# Reading a minibinder's interface with an FMN-dependent NADH:quinone oxidoreductase

The binder covers a patch of strands and loops on an FMN-dependent NADH:quinone oxidoreductase from Bacillota. This surface mixes nonpolar side chains, charged groups and exposed backbone.

Target sequence: MKTLLYIDCCIRDEASRTQQLAQSFLNNVSETYEVTTLKLTKLDLKPLIGEHFEEREQLLTAKNYHHPRFDLAHQLVAADAIVIAAPFWDLSFPALLKLYIEACAVDQITFKSTPDGLIGMCNAKHLVYLTTRGGVYTDSPSEQALPYLRHISTFFGVDHFHAISADGMDIQGYDSKLSLQNAKSEAEALAKTLF

Starting binder, 89 residues: MKLVSREVVQDAQDAVEELQAAPPDEIAEPAERASRAIDRLGDEEIRARLRLLVNAAREDENPYIIEAVVKKLARVIDDFARENEAMAQ

Modelled complex:
């Protein structure tokens, strides 16, 4: 049984458009994958400052890589597939996702520095980013979530990055229902192709 | 990606499997065998990637880290084998 880690960064409650898009993807993942949902709003994620930062550094100096503080990093490495759902906020993704990434980005766990180069340690072959955007940002240089997540995916050693977005959710006169439906159809097709 | 014979790919998979089964403090010989099998792969990109992983395992002293690197190595060679088989058909 393979594990698909679903990183749920949908900040608003149920029935959010990003959540709907993610569900369309997940409903089409084959039964050979066990979906593990990680709802970020249910975690006590903190910025790396003060005692929180110092404790991390002490553990790493002691090479205590199995301490429960690093459980999120180990979970990310162990996943056979990764899916991130996050709404598009402020030209990017919500800050909560960045806190999760910081909790996971640990030398010797999610990546390894060596004299011969940098090694990303994740087992997943695919990372899928699912988002909905109030405006239209497809291919816009102002869009800064997709390029960041693509590069962090590579940094963690995931072979292929995929993104699906539904634009225009908040534009008056825009056919947002069709935009969302098209993204859902794309998500269903991608899930069936990859998983 | 350059097509590699099934026998060469299988030899590399077998050597990596032996490395994965070895205790972390006894990996020197299995790592050398894996390195030689990997060197026979005709695809430059996969050879370089697999060499980096084998060398990382050989040079580390922490058993947890060695085990994690060898697990990644096994995943990478197995993915290559599946892609190579698909390309052969």
């Amino acid at each position: 049984m393979k594990t698909l880690l679903y990183i749920d960064c949908c900040i608003r409650d149920e029935a959010s458009r990003t959540q709907q898009l993610a569900q369309s993807f997940l409903n089409n993942v084959s039964e050979t994958y066990e979906v593990t949902t990680l709802k970020l709003t249910k975690l006590d994620l903190k910025p790396l400052i003060g005692e929180h930062f110092e404790e991390r550094e002490q553990l790493l100096t002691a090479k205590n890589y199995h301490h429960p503080r690093f459980d999120l990093a180990h979970q990310l490495v162990a996943a056979d597939a990764i899916v991130i759902a996050a709404p598009f906020w402020d030209l990017s993704f919500p800050a909560l996702l960045k806190l999760y990434i910081e909790a996971c980005a640990v030398d010797q766990i999610t990546f390894k520095s060596t004299p011969d180069g940098l090694i990303g340690m994740c087992n997943a072959k695919h990372l899928v980013y699912l988002t909905t955007r109030g405006g239209v940002y497809t291919d816009s240089p102002s869009e800064q979530a997709l390029p960041y997540l693509r590069h962090i995916s590579t940094f963690f050693g995931v072979d292929h990055f995929h993104a699906i977005s539904a634009d225009g959710m908040d534009i008056q006169g825009y056919d947002s229902k069709l935009s969302l439906q098209n993204a859902k159809s794309e998500a269903e097709a991608l899930a069936k192709t990859l998983f | 990606m350059k097509l590699v014979s099934r026998e060469v790919v299988q030899d590399a998979q077998d050597a990596v499997e032996e490395l994965q089964a070895a205790p972390p403090d006894e990996i020197a010989e299995p790592a050398e065998r894996a390195s030689r099998a990997i060197d026979r792969l005709g695809d430059e990109e996969i050879r370089a990637r697999l060499r980096l992983l084998v060398n990382a395992a050989r040079e580390d002293e922490n058993p947890y880290i060695i085990e994690a690197v060898v697990k990644k190595l096994a995943r990478v060679i197995d993915d290559f084998a599946r892609e190579n088989e698909a390309m052969a058909q």

All structures and binding effects here are computed from modelled interfaces, not measured. Each mutant is built on and compared with the reference, the best design so far. Residues are the binder's unless marked as the target's.

## Helix 4 and its neighbours

Arg82, on helix 4, has no steady target contact. If the binder carried R82E, would it bind more strongly?

Prediction: Yes, it would. Glu82 forms a salt bridge with target Lys125, so the charge reversal probably helps by complementing that lysine. This mutant becomes the reference.

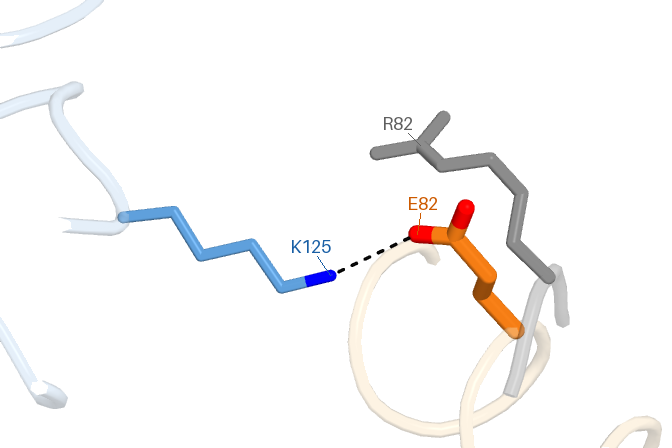
R82E beside target Lys125, with the old side chain gray, the new one orange and target residues blue. Dashes in these pictures mark polar contacts in a single prediction; only those that persist from model to model count as bonds in the text.

Also on helix 4, Tyr64 rests against target His66 and hydrogen-bonds to target His74. Lys72 lies against target Met121 and hydrogen-bonds to the target backbone at Cys122 and Gly157. Does Y64V with K72I make a better binder?

Prediction: No, a far worse one, with no reliable binding arrangement. Neither new side chain can hydrogen-bond, a plausible cost at either site.

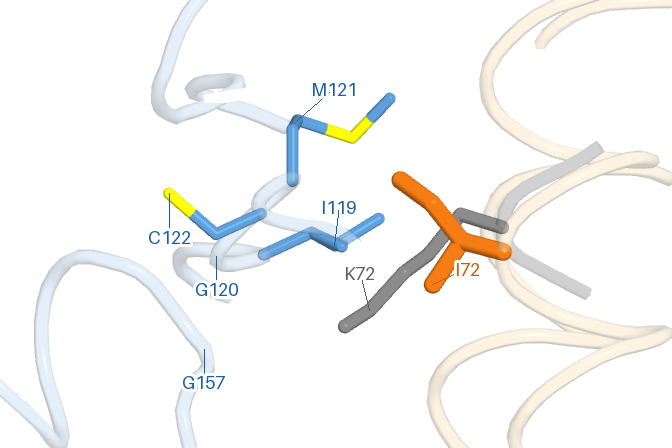
K72I overlaid on the reference pose, near target Ile119, Met121, Cys122 and Gly157.

Asn55, on helix 3, grazes target Asp116, while Arg75, on helix 4, hydrogen-bonds to target Asn123. True or false: N55Y with R75A would boost affinity.

Prediction: False; affinity falls sharply, and the binder's placement becomes uncertain. Added bulk at 55 or lost contact at 75 could be responsible.

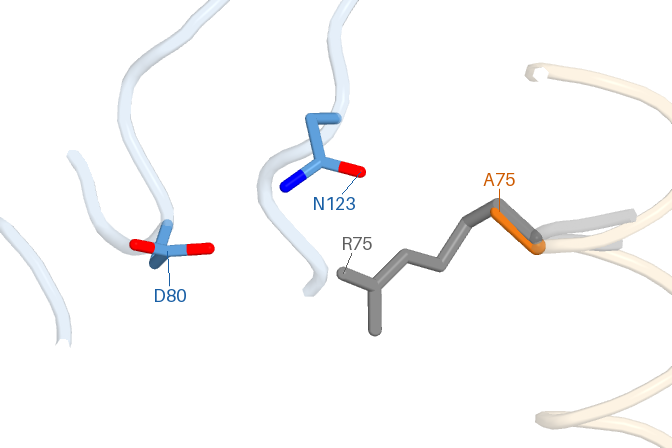
R75A overlaid on the reference pose, near target Asp80 and Asn123.

Tyr64 meets target His66 and His74, and Arg75 meets target Asn123. Any binding benefit from Y64G with R75I?

Prediction: None. The pair is a major liability, leaving no convincing complex. Glycine removes the ring and may loosen helix 4, though its effect is not isolated.

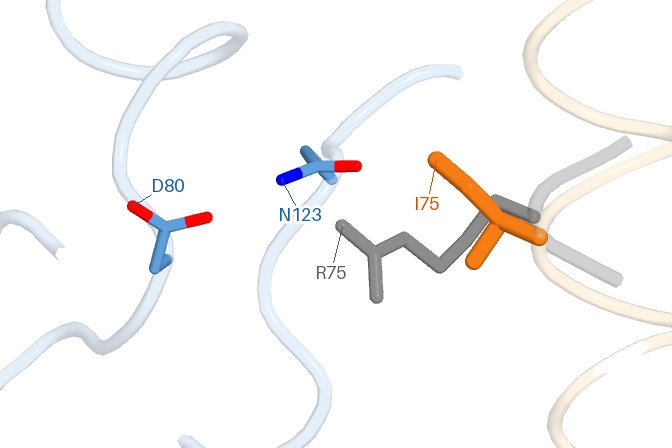
R75I overlaid on the reference pose, near target Asp80 and Asn123.

If R75Y alone replaced the arginine that hydrogen-bonds to target Asn123, would binding get stronger?

Prediction: No, it would stay about the same. Tyr75 lies against target Asn123 and Lys125, suggesting that packing can stand in for the hydrogen bond. The reference keeps Arg75.

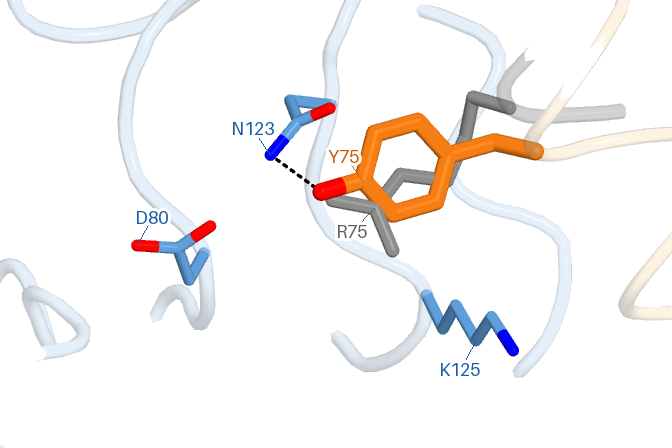
R75Y with target Asp80, Asn123 and Lys125.

Tyr64 hydrogen-bonds to target His74, and Lys72 to the target backbone. Does Y64F with K72T improve the binder?

Prediction: No, it is much worse and has no dependable fit. Phenylalanine keeps the ring but lacks the hydroxyl, while threonine is probably too short to reach lysine's partners.

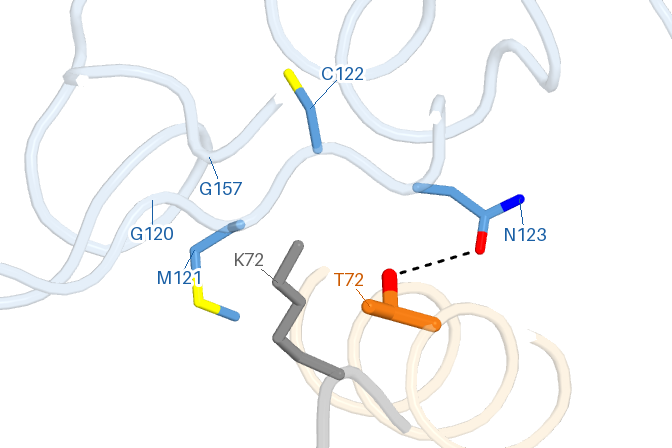
K72T with target Gly120, Met121, Cys122, Asn123 and Gly157.

## The connecting loop and its flanking helices

Asp60, in the loop between helices 3 and 4, forms a salt bridge with target Lys112. True or false: D60H would raise affinity.

Prediction: False; affinity drops steeply, and no clear binding mode emerges. Histidine is mostly neutral, so the likely cause is the lost charge pair.

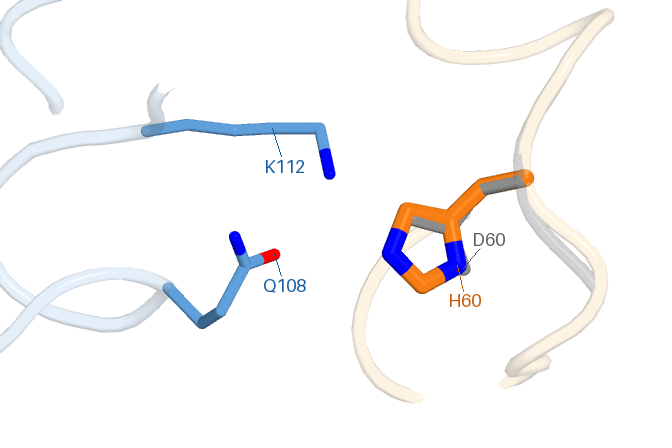
D60H overlaid on the reference pose, near target Gln108 and Lys112.

Asp60 pairs with target Lys112, while Glu83, on helix 4, only brushes target His160. Any benefit from D60E with E83D?

Prediction: Yes, a benefit. Glu60 keeps the bridge to target Lys112, and Asp83 forms one with target Lys125. Changing length may position either acid better. Both substitutions enter the reference.

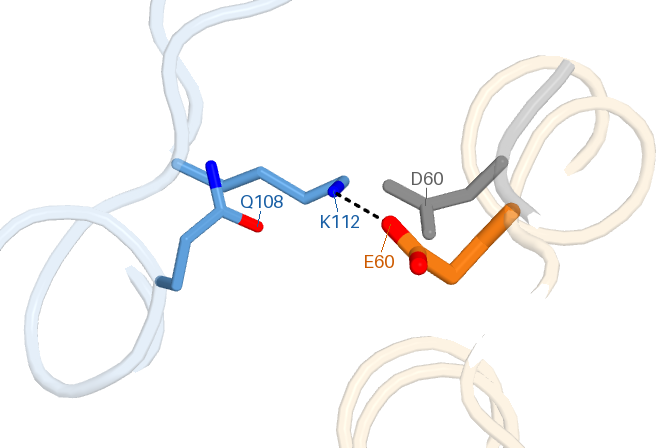
D60E with target Gln108 and Lys112.

Arg49, on helix 3, forms a salt bridge with target Asp159, and Lys72 reaches the target backbone at Cys122 and Gly157. With R49H and K72R, would binding strengthen?

Prediction: No, it would weaken greatly. His49 has no steady partner, while Arg72 pairs with target Asp159 and hydrogen-bonds to the target backbone at Gly120 and Gly157. Val69, Arg75 and Glu82 lose their contacts with target Lys112, Asn123 and Lys125, respectively, suggesting that the binder shifts unfavorably.

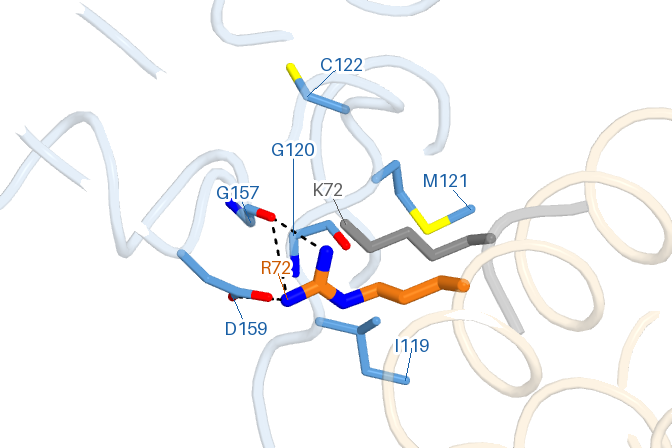
K72R with target Gly120, Met121, Cys122, Gly157 and Asp159.

Leu53, on helix 3, sits against target Ile119, and Arg75 now rests against target Asn123. Does L53I with R75I make a better binder?

Prediction: Yes, it does. Both isoleucines keep those partners, while Leu52 gains contact with target Gly117 and Lys72 with target Gly120. Snugger packing may outweigh two apparent costs: Asp83 loses its salt bridge, and Asp79 approaches the like-charged target Asp159. Both substitutions are carried forward.

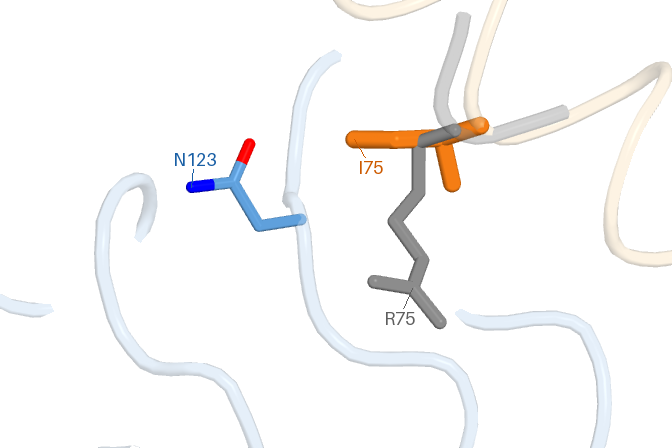
R75I with target Asn123.

Asp78, on helix 4, makes no lasting target contact. True or false: D78E would boost affinity.

Prediction: False; affinity stays about level. Glu78 only skims target Lys125, probably too lightly to matter, and is not kept.

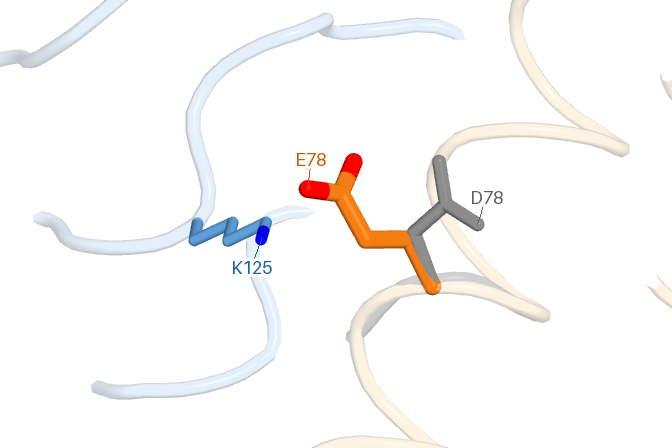
D78E with target Lys125.

Glu60 holds the loop's salt bridge to target Lys112. Any binding benefit from E60R?

Prediction: None. It is a severe liability, with no trustworthy docking. Facing a lysine, arginine probably turns attraction into repulsion.

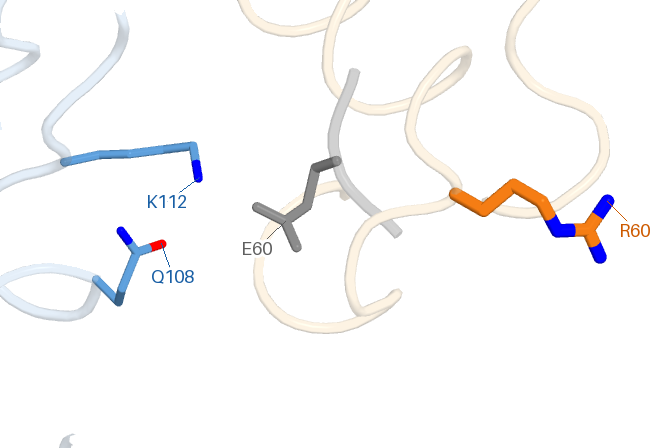
E60R overlaid on the reference pose, near target Gln108 and Lys112.

## The centre of the interface

Lys72 runs along target Gly120 and Met121 and hydrogen-bonds to the target backbone. If the binder carried K72F, would it bind more tightly?

Prediction: No, far more weakly, and without a settled position. A bulky ring cannot donate hydrogen bonds as lysine's amine does, and this single substitution suggests that those bonds matter.

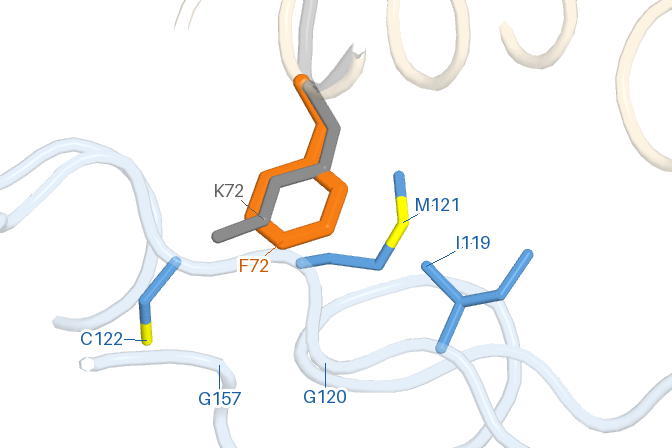
K72F overlaid on the reference pose, near target Gly120, Met121, Cys122 and Gly157.

Glu60 pairs with target Lys112, and Lys72 bonds to target Cys122 and Gly157. Does E60F with K72N improve the binder?

Prediction: No, it is far worse, with no credible bound structure. Phenylalanine removes the negative charge, and asparagine, although polar, probably lacks lysine's reach.

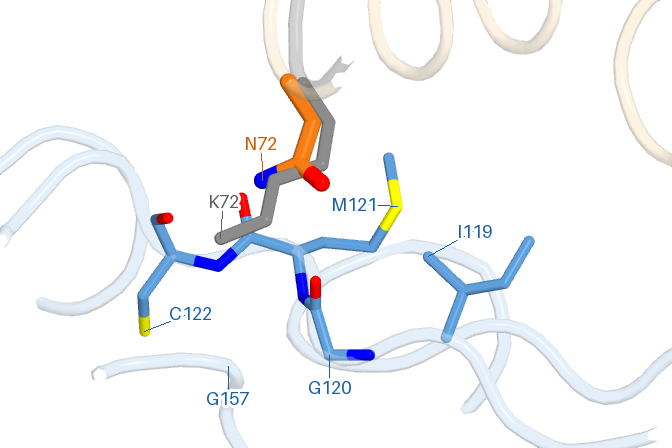
K72N overlaid on the reference pose, near target Gly120, Met121, Cys122 and Gly157.

## The rim and the packing surfaces

On helix 4, Lys71 grazes target Asn123 and Asp83 grazes target His160. True or false: K71Y with D83E would raise affinity.

Prediction: False; affinity falls a long way, and the binding arrangement is unresolved. Such light contacts do not explain the loss. Earlier references tolerate Glu83, which casts some suspicion on Tyr71.

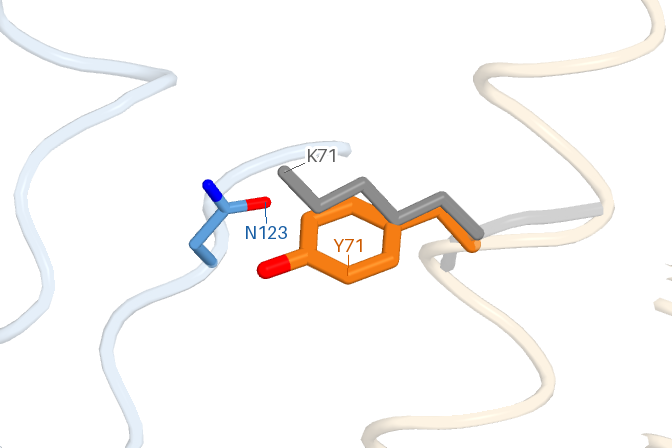
K71Y overlaid on the reference pose, near target Asn123.

Gly42, in a loop, has no steady target partner, and Tyr64 now only brushes target His66. Any benefit from G42D with Y64D?

Prediction: No real benefit or harm. Asp42 remains unengaged, while Asp64 hydrogen-bonds to target His66, so the ring appears dispensable in this setting. The reference is unchanged.

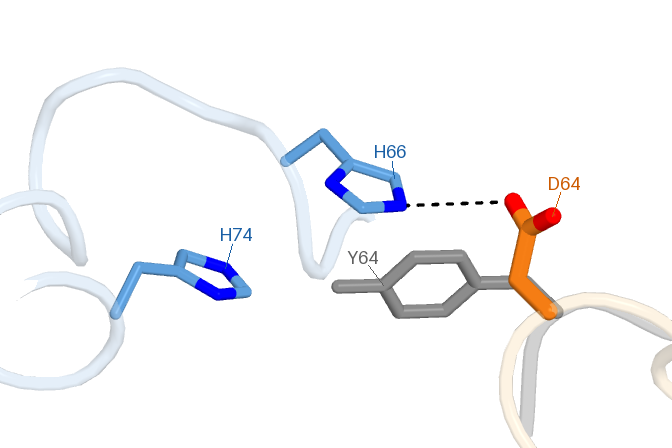
Y64D with target His66 and His74.

Ile53 rests against target Ile119, and Ile75 against target Asn123. With I53F and I75H, would binding get stronger?

Prediction: No, it would weaken markedly. Both partners are retained, His75 adds a hydrogen bond to target Asn123, and Lys72 gains packing against target Cys122. However, Leu52 loses target Gly117 and Lys72 loses target Gly120, so one or both rings may disturb the close fit.

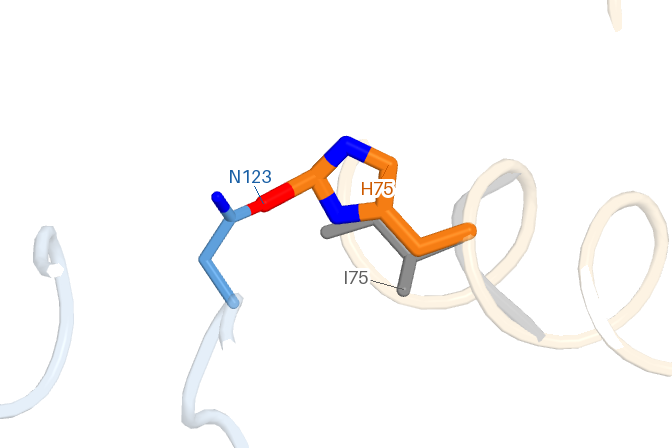
I75H with target Asn123.

## The whole interface

The best design carries L53I, D60E, R75I, R82E and E83D. Its interface is modelled with confidence, and its predicted binding is far better than the starting binder's.

Final sequence: MKLVSREVVQDAQDAVEELQAAPPDEIAEPAERASRAIDRLGDEEIRARLRLIVNAAREEENPYIIEAVVKKLAIVIDDFAEDNEAMAQ

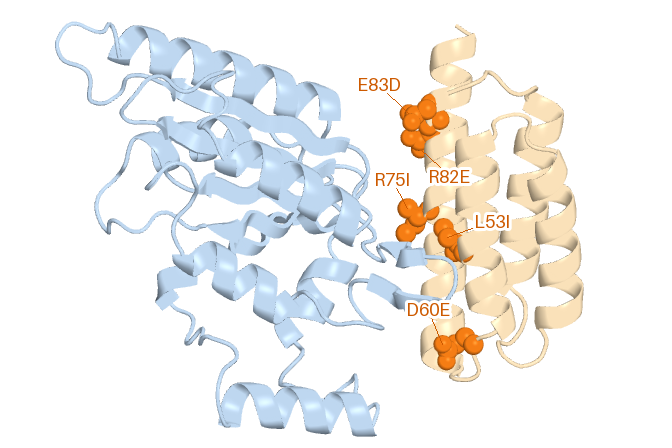
The final complex, with the target pale blue, the binder pale orange and side chains that differ from the start as orange spheres.

The predictions favor lysine at 72, reaching the target backbone at Cys122 and Gly157, and acids at 60 and 82, facing target Lys112 and Lys125. Arg49 pairs with target Asp159, although its contribution is never isolated.

Among these charges, the favored design places nonpolar side chains. Leu52 and Ile53 cover target Ile119, Ile75 meets target Asn123, and Ala56, Ile65 and Val69 surround target Lys112. The isoleucines at 53 and 75 earn their credit only as a pair, while positions 64 and 78 allow some variation.

The predictions argue against replacing Lys72, removing the negative charge at 60, or putting rings at both 53 and 75. They also warn against gaining a local hydrogen bond at the expense of the surrounding fit.